The target is methylated-DNA--protein-cysteine methyltransferase from Gammaproteobacteria.

Target sequence: MPLLFSQKIETPLGRMWITASHRGVCLAEFAGTQRIERESRDLERLFQARTELGENEHTQQAARELTAYFRGERQTFSVALDTPGTDLQRHVWAALRDIPFGTTTHYQALAARINKPAAVRAVAAANGANRVSILIPCHRVIGKDGALTGYGGGLQRKAWLLAHERGERQAVSGLFA

Starting minibinder sequence: MTNEELLARMNRALAQAEAMGDEEGDQFASQRRFYKQELVGGHLSDRQRVQSIALIAAIEAEYARRQ

This is the structural model for those sequences.
Amino acid sequence: MPLLFSQKIETPLGRMWITASHRGVCLAEFAGTQRIERESRDLERLFQARTELGENEHTQQAARELTAYFRGERQTFSVALDTPGTDLQRHVWAALRDIPFGTTTHYQALAARINKPAAVRAVAAANGANRVSILIPCHRVIGKDGALTGYGGGLQRKAWLLAHERGERQAVSGLFA
Amino acid sequence: MTNEELLARMNRALAQAEAMGDEEGDQFASQRRFYKQELVGGHLSDRQRVQSIALIAAIEAEYARRQ
Repeated sequence: MPLLFSQKIETPLGRMWITASHRGVCLAEFAGTQRIERESRDLERLFQARTELGENEHTQQAARELTAYFRGERQTFSVALDTPGTDLQRHVWAALRDIPFGTTTHYQALAARINKPAAVRAVAAANGANRVSILIPCHRVIGKDGALTGYGGGLQRKAWLLAHERGERQAVSGLFA
Repeated sequence: MTNEELLARMNRALAQAEAMGDEEGDQFASQRRFYKQELVGGHLSDRQRVQSIALIAAIEAEYARRQ
């Protein structure tokens, strides 16, 4: 039976869980949501695997790279990813990785980039289905009017990440000081 | 403030966050552990030092509000 290894890291935005197969990271998600539970069950089904607490080379690399990202020392990631999904999801997630640090785009532009300009709603759904926060930068896609809709980690985290990437003072709130 | 003084304040704030006993307290505790790890490891930038002090104040205010 194949294993998925899962470790936690602490971040300025709270605890994240990082899960990886032997091929790469398949989950990076903030703790305390039913979303992570559902995503973990889906991955176990998709990989026909069990998840155990522990580390492999991929979770360790992601932990280092994410920590450096939060320090402001890293803008791009080299850790391998292993992200099962529909053809559309995989195309959207690949295109998200090309959005530069400190920039944003909107869903219509993303849909056009993958040659699916008529499928904006489906592209937005694929963006929201991303299980690999920050490493696949779905937070960099905003509404055409600048709205921060559609982030699984919550809008306060999305705002923090965007401000962090622009070198701005991050918003302080009860959860995210 | 010295790193020793900041670490002592971080440890107190961590205990306060843990004492909240709910999801908000757990999130505060996680954020606090991040900045503590960075301080102890010698990786706490000037920007992160400012963020860490703001977090201490936020935890103290919320803990006091609950008393």

All structures and effects on binding described here are computed predictions, not measurements.

## Mutant 1: Q48M and I53E

In helix 3 of the binder, Gln48 rests against target Arg71, while Ile53 has no lasting contact with the target. With both swaps, the mutant comes out far ahead of the starting design in the prediction and becomes the reference, the design on which further swaps are made and judged.

Met48 still lies against Arg71, and Glu53 finds no partner. Binder Gln27 gains a hydrogen bond to the backbone of target Leu13, while binder Gln31 leaves target Phe176. Methionine may suit the hydrocarbon stem of Arg71, but neither swap can be credited alone.

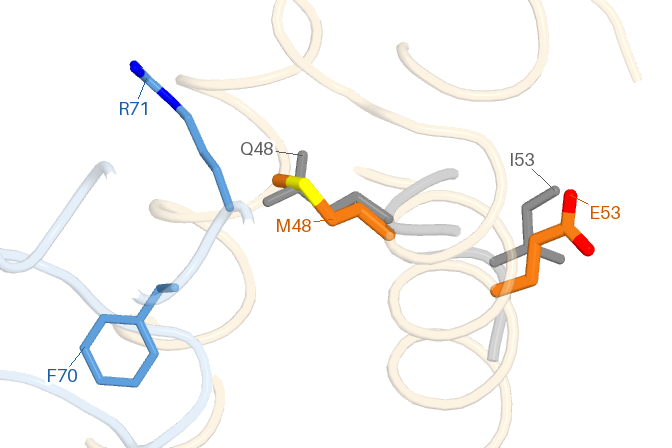
Q48M and I53E, with old side chains in gray, new ones in orange, and target Phe70 and Arg71 in blue. These views use one predicted model apiece and draw its polar contacts as dashes; the text follows the consensus of the predictions, so the two can differ.

## Mutant 2: Q27M

Binder Gln27, in helix 2, hydrogen-bonds to the target's Leu13 backbone and Arg157 and touches its Phe176. The swap is predicted to be deleterious and is dropped.

Met27 lies against target Leu13, Gln156 and Arg157, and the binder shifts, breaking the hydrogen bond from its Ser30 to target Glu10. Glutamine's polar amide may help seat the helix in a way methionine cannot.

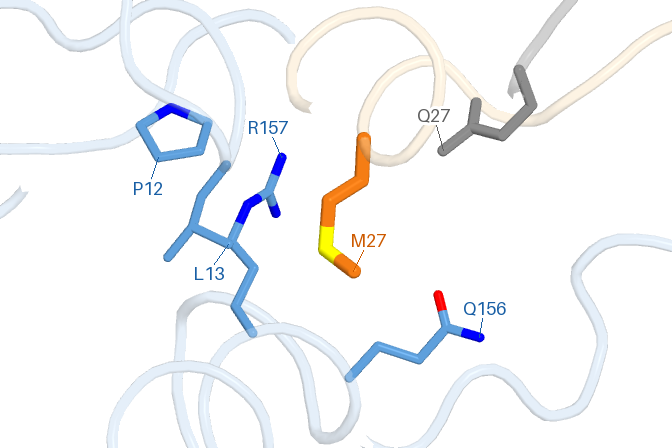
Q27M near target Pro12, Leu13, Gln156 and Arg157, with the old binder superimposed on the new pose.

## Mutant 3: Q37S

Gln37 in binder helix 2 only grazes target Glu10 and Thr67. The mutant is far inferior by the score, so glutamine stays.

Ser37 makes no stable contact, the binder moves, and its Gln27 loses both hydrogen bonds. So faint an original contact hardly explains the effect, though serine's weaker preference for helices may contribute.

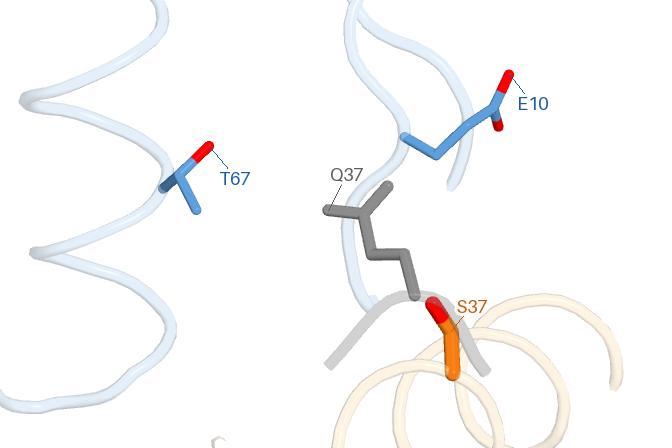
Q37S beside target Glu10 and Thr67.

## Mutant 4: S30A

Binder Ser30, in helix 2, sits against target Gly14 and Arg15 and hydrogen-bonds to Glu10 and the Arg15 backbone. The swap is predicted to be neutral, and the reference is unchanged.

Ala30 keeps the packing without either hydrogen bond, suggesting that a compact fit matters more here than the hydroxyl.

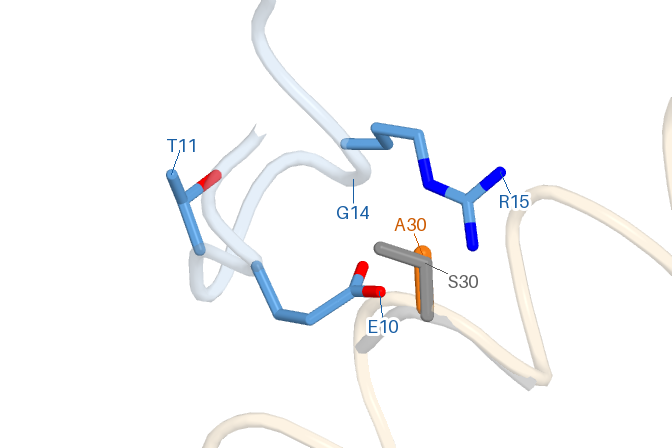
S30A with target Glu10, Thr11, Gly14 and Arg15.

## Mutant 5: E38I

Glu38 in binder helix 2 lies against target Arg71 and forms a salt bridge with it. The mutant is expected to be a much weaker binder and is set aside.

The prediction no longer places the binder reliably, so its new contacts are unknown. A likely cause is that nonpolar isoleucine cannot pair with the arginine's positive charge.

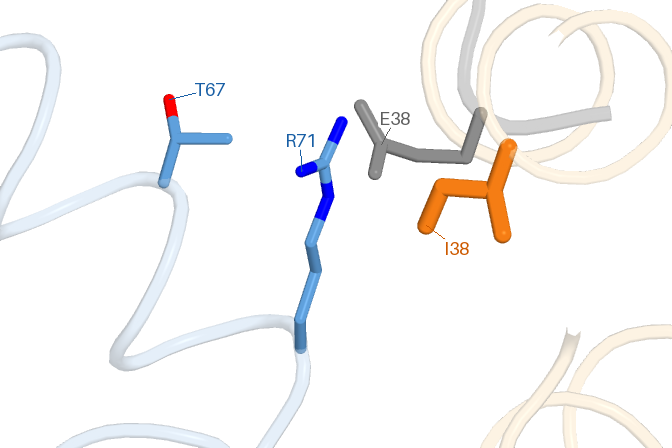
E38I with target Thr67 and Arg71.

## Mutant 6: R33Y and F34R

In binder helix 2, Arg33 touches target Glu10 and sits near the like charge of Arg15. Binder Phe34 nestles against target Glu10, Thr11, Pro12 and Phe70. The predicted effect is strongly negative, and neither swap is kept.

No trustworthy binding arrangement emerges. Replacing an aromatic ring with a charge beside proline and phenylalanine is plausibly costly, but R33Y may share the blame.

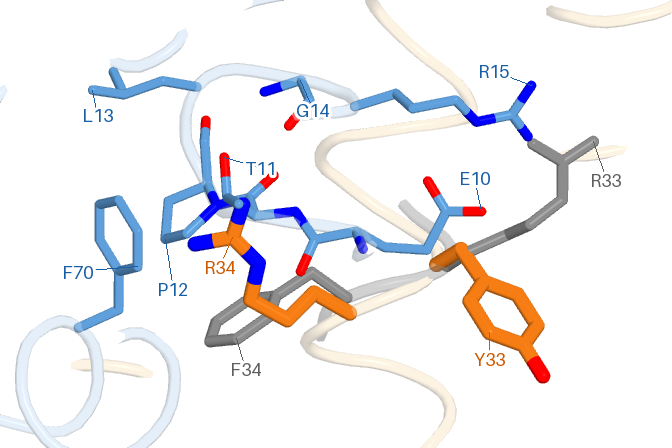
R33Y and F34R overlaid on the earlier pose, with target Glu10, Pro12, Arg15 and Phe70.

## Mutant 7: Q27E and F28V

Binder Gln27 hydrogen-bonds to target Arg157 and the Leu13 backbone and touches Phe176, which its helix 2 neighbor Phe28 just brushes. The pair comes out far behind in the prediction and is discarded.

Glu27 scarcely reaches Leu13 or Arg157, and Val28 meets target Leu175. Glutamate lacks glutamine's hydrogen-bond donor, which may matter, although the two swaps cannot be separated here.

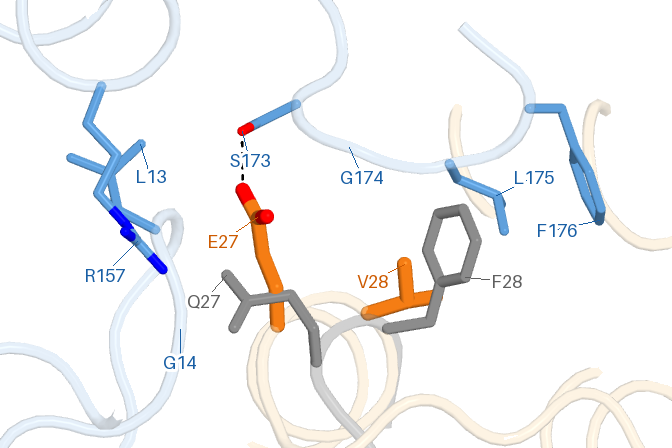
Q27E and F28V near target Leu13, Arg157, Leu175 and Phe176.

## Mutant 8: Q27I and R47P

These swaps replace binder Gln27, with its contacts to target Leu13, Arg157 and Phe176, and binder Arg47, which hydrogen-bonds from helix 3 to the backbone of target Glu168. Together they are predicted to be highly deleterious, and the reference stands.

The binder's placement becomes uncertain. Neither new side chain can form hydrogen bonds, and proline can distort a helix, so either could be responsible.

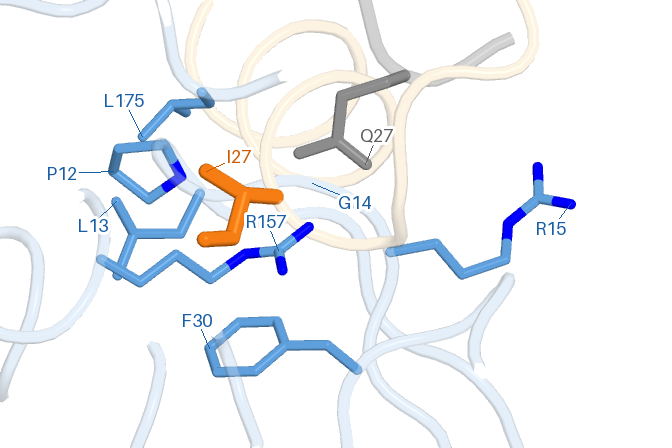
Q27I overlaid on the earlier pose, near target Leu13, Arg15, Arg157 and Leu175.

## Mutant 9: F28Y

Binder Phe28 makes only glancing contact with target Phe176. The mutant comes out about level in the prediction, and phenylalanine is retained.

Tyr28 settles more fully against Phe176, while binder Glu23 loses contact with target Gly32. Either aromatic ring appears acceptable here.

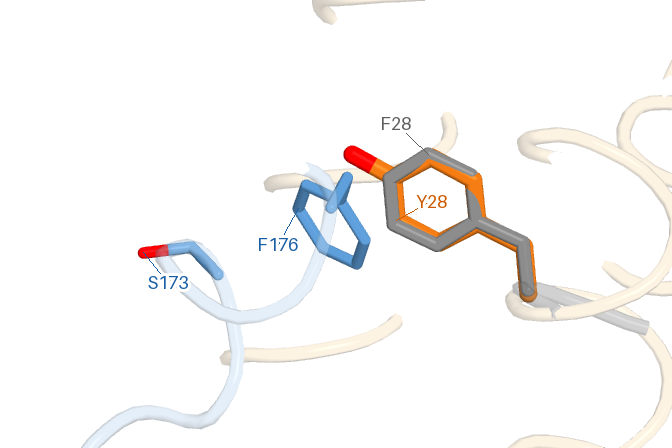
F28Y beside target Ser173 and Phe176.

## Mutant 10: R47Y

Binder Arg47 donates a hydrogen bond to the backbone of target Glu168. The tyrosine mutant is inferior by the score and is not adopted.

Tyr47 leans on target Arg169 instead. Binder Gln31 regains target Phe176, but binder Gln27 loses its bond to Leu13. Arginine's long, flexible side chain may reach the backbone more readily than a rigid ring.

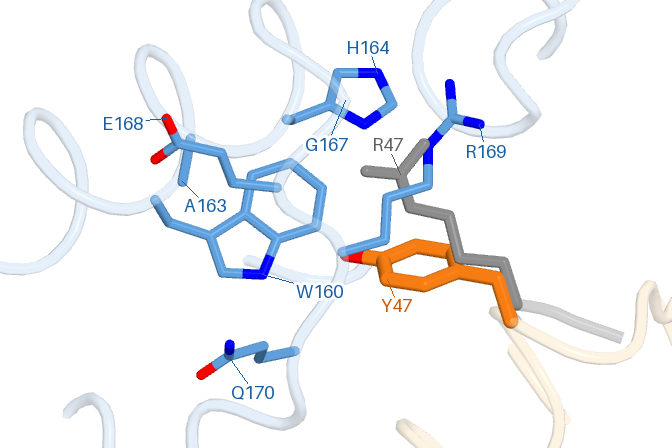
R47Y near target Trp160, Gly167, Glu168 and Arg169.

## Mutant 11: D26E

Asp26, in binder helix 2, has no persistent partner on the target. The swap is predicted to be beneficial, and this mutant becomes the reference.

Glu26 also lacks a stable contact, and binder Gln27 loses its bonds to target Leu13 and Arg157, so those bonds seem dispensable. The contacts do not explain the gain, though glutamate generally favors helices more than aspartate does.

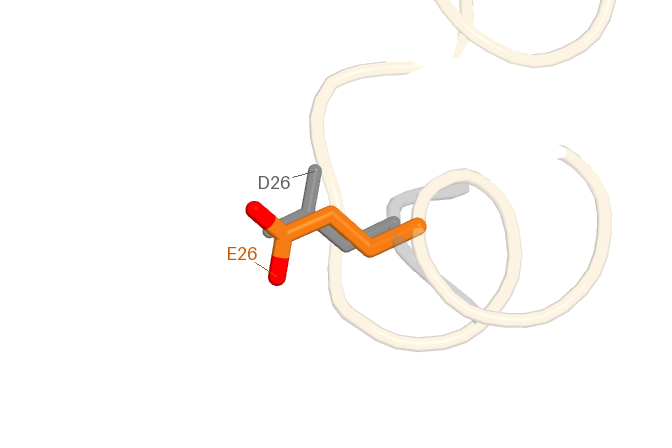
D26E, with no target residue near enough to show.

## Mutant 12: Q37R and V50P

Binder Gln37 lightly touches target Glu10 and Thr67, while Val50 in helix 3 has no regular contact. The predicted effect is negative, and both swaps are dropped.

Arg37 touches the same residues just as lightly, and Pro50 gains no partner. Binder Gln31 and Leu55 lose their contacts with target Val172. Proline may disturb helix 3, but its effect is not isolated.

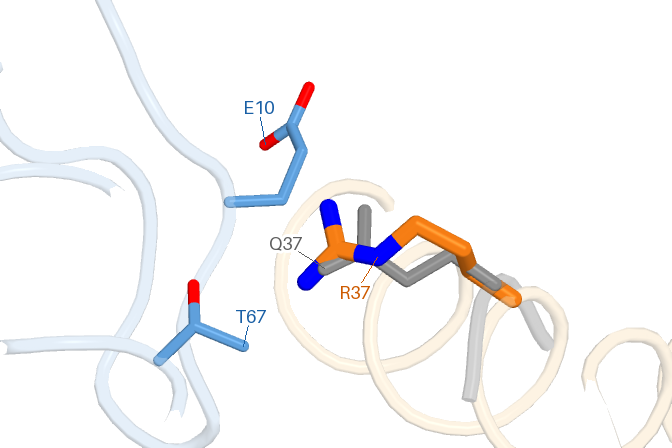
Q37R beside target Glu10 and Thr67.

## Mutant 13: Q27E and V50A

In the current reference, binder Gln27 rests on target Phe176, and binder Val50 remains without a partner. This mutant is expected to be a far weaker binder, so neither swap carries forward.

Glu27 keeps the Phe176 contact and adds a salt bridge to target Arg157, while Ala50 gains nothing. These contacts do not account for the loss. Both mutants containing Q27E fare badly, which suggests a preference for the neutral amide, although each includes a second swap.

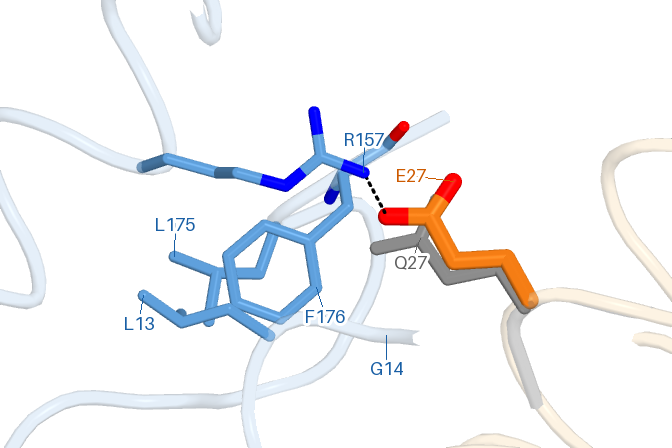
Q27E with target Leu13, Arg157 and Phe176.

## Mutant 14: R32M

Arg32 lies in binder helix 2 without consistently touching the target. The mutant is superior by the score and takes over as the reference.

Met32 has no steady partner either, but binder Phe28 now meets target Leu175, and binder Gln31 moves a hydrogen bond from the backbone of target Val172 to that of Gly174. The benefit is probably indirect, perhaps a better fit to the target's C-terminal tail.

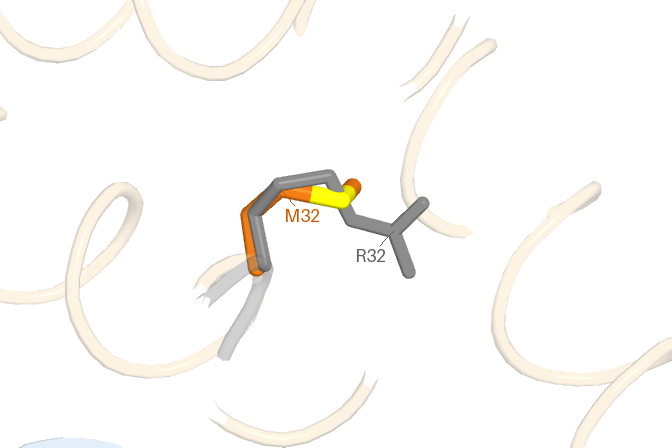
R32M, with no target residue within drawing range.

## Mutant 15: Q27Y

Binder Gln27 now hydrogen-bonds to the backbones of target Arg15 and Ala31 and touches Ala177. Tyrosine comes out far behind in the prediction, so glutamine remains.

Tyr27 spreads across target Leu13, Gly14, Leu175 and Phe176 without those bonds, while binder Phe28 and Gln31 lose contacts with the tail. The bulky ring may crowd a site better suited to a slender amide.

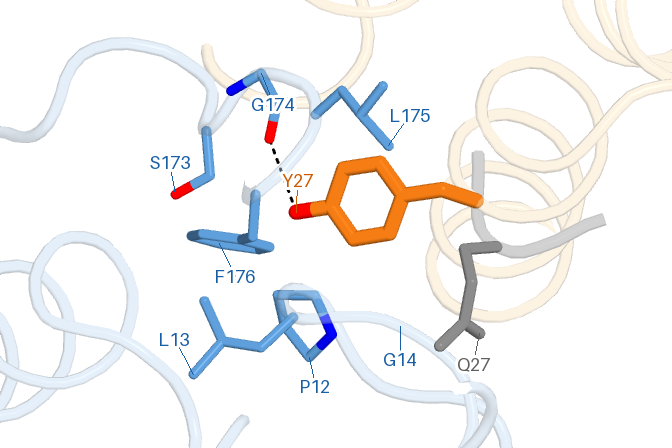
Q27Y among target Leu13, Gly14, Leu175 and Phe176.

## Mutant 16: Q51A and L55F

In binder helix 3, Gln51 lies against target Val172, and Leu55 skims target Gly174 and Leu175. The swaps are predicted to be strongly deleterious and are left out.

Ala51 and Phe55 both only graze Val172. Binder Gln31 and Arg47 lose their bonds to the backbones of target Gly174 and Glu168, and binder Tyr35 leaves target Pro12. Reshaping this surface may remove support for the tail, through either swap or both.

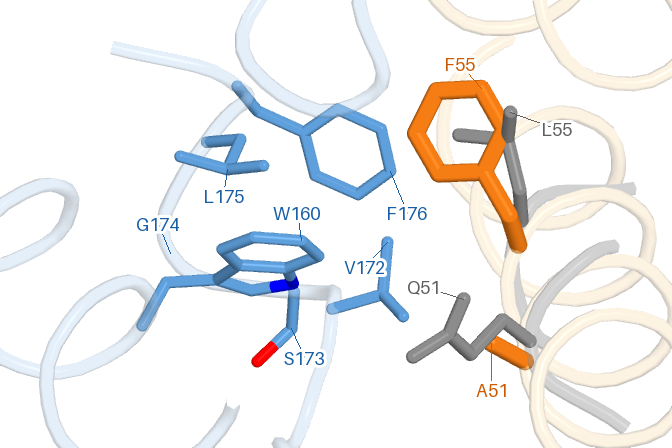
Q51A and L55F near target Val172, Gly174 and Leu175.

## What the target favors

The best design overall is mutant 14, which carries D26E, R32M, Q48M and I53E. It comes out far ahead of the start in the prediction, with a confidently modelled interface.

Final sequence: MTNEELLARMNRALAQAEAMGDEEGEQFASQMRFYKQELVGGHLSDRMRVQSEALIAAIEAEYARRQ

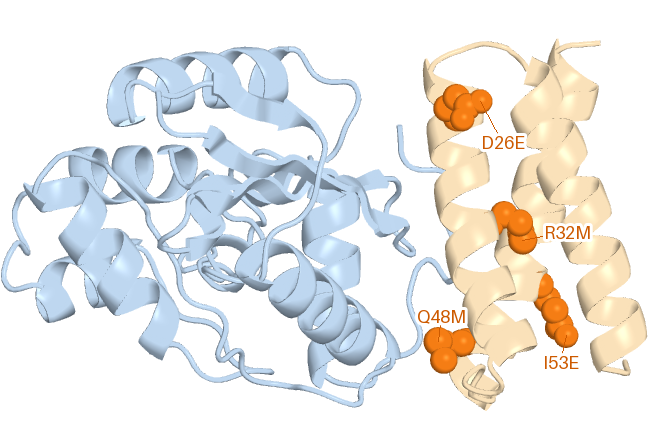
The final complex, with the target in pale blue, the binder in pale orange and the changed side chains as orange spheres.

The predictions favor a binder whose helix 2 follows the target from Glu10 to Arg15. That helix presents a small serine or alanine at 30, aromatic Phe34 against target Pro12 and Phe70, and glutamines at 27 and 31 that hydrogen-bond to the target backbone. Target Arg71 is best met by acidic Glu38, with Met48 alongside. The target's C-terminal stretch is held by an aromatic ring at binder position 28 and by Arg47 and Gln51 of helix 3.

Positions with little direct contact also count. The predictions prefer methionine at 32 and glutamate at 26, which in the final model forms a salt bridge with target Arg15. They disfavor every tested mutant that replaces Gln27, as well as isoleucine at 38, serine at 37 and tyrosine at 47. On the less certain evidence of paired swaps, they also argue against a charge at 34, proline in helix 3, and shrinking residue 51 while enlarging 55.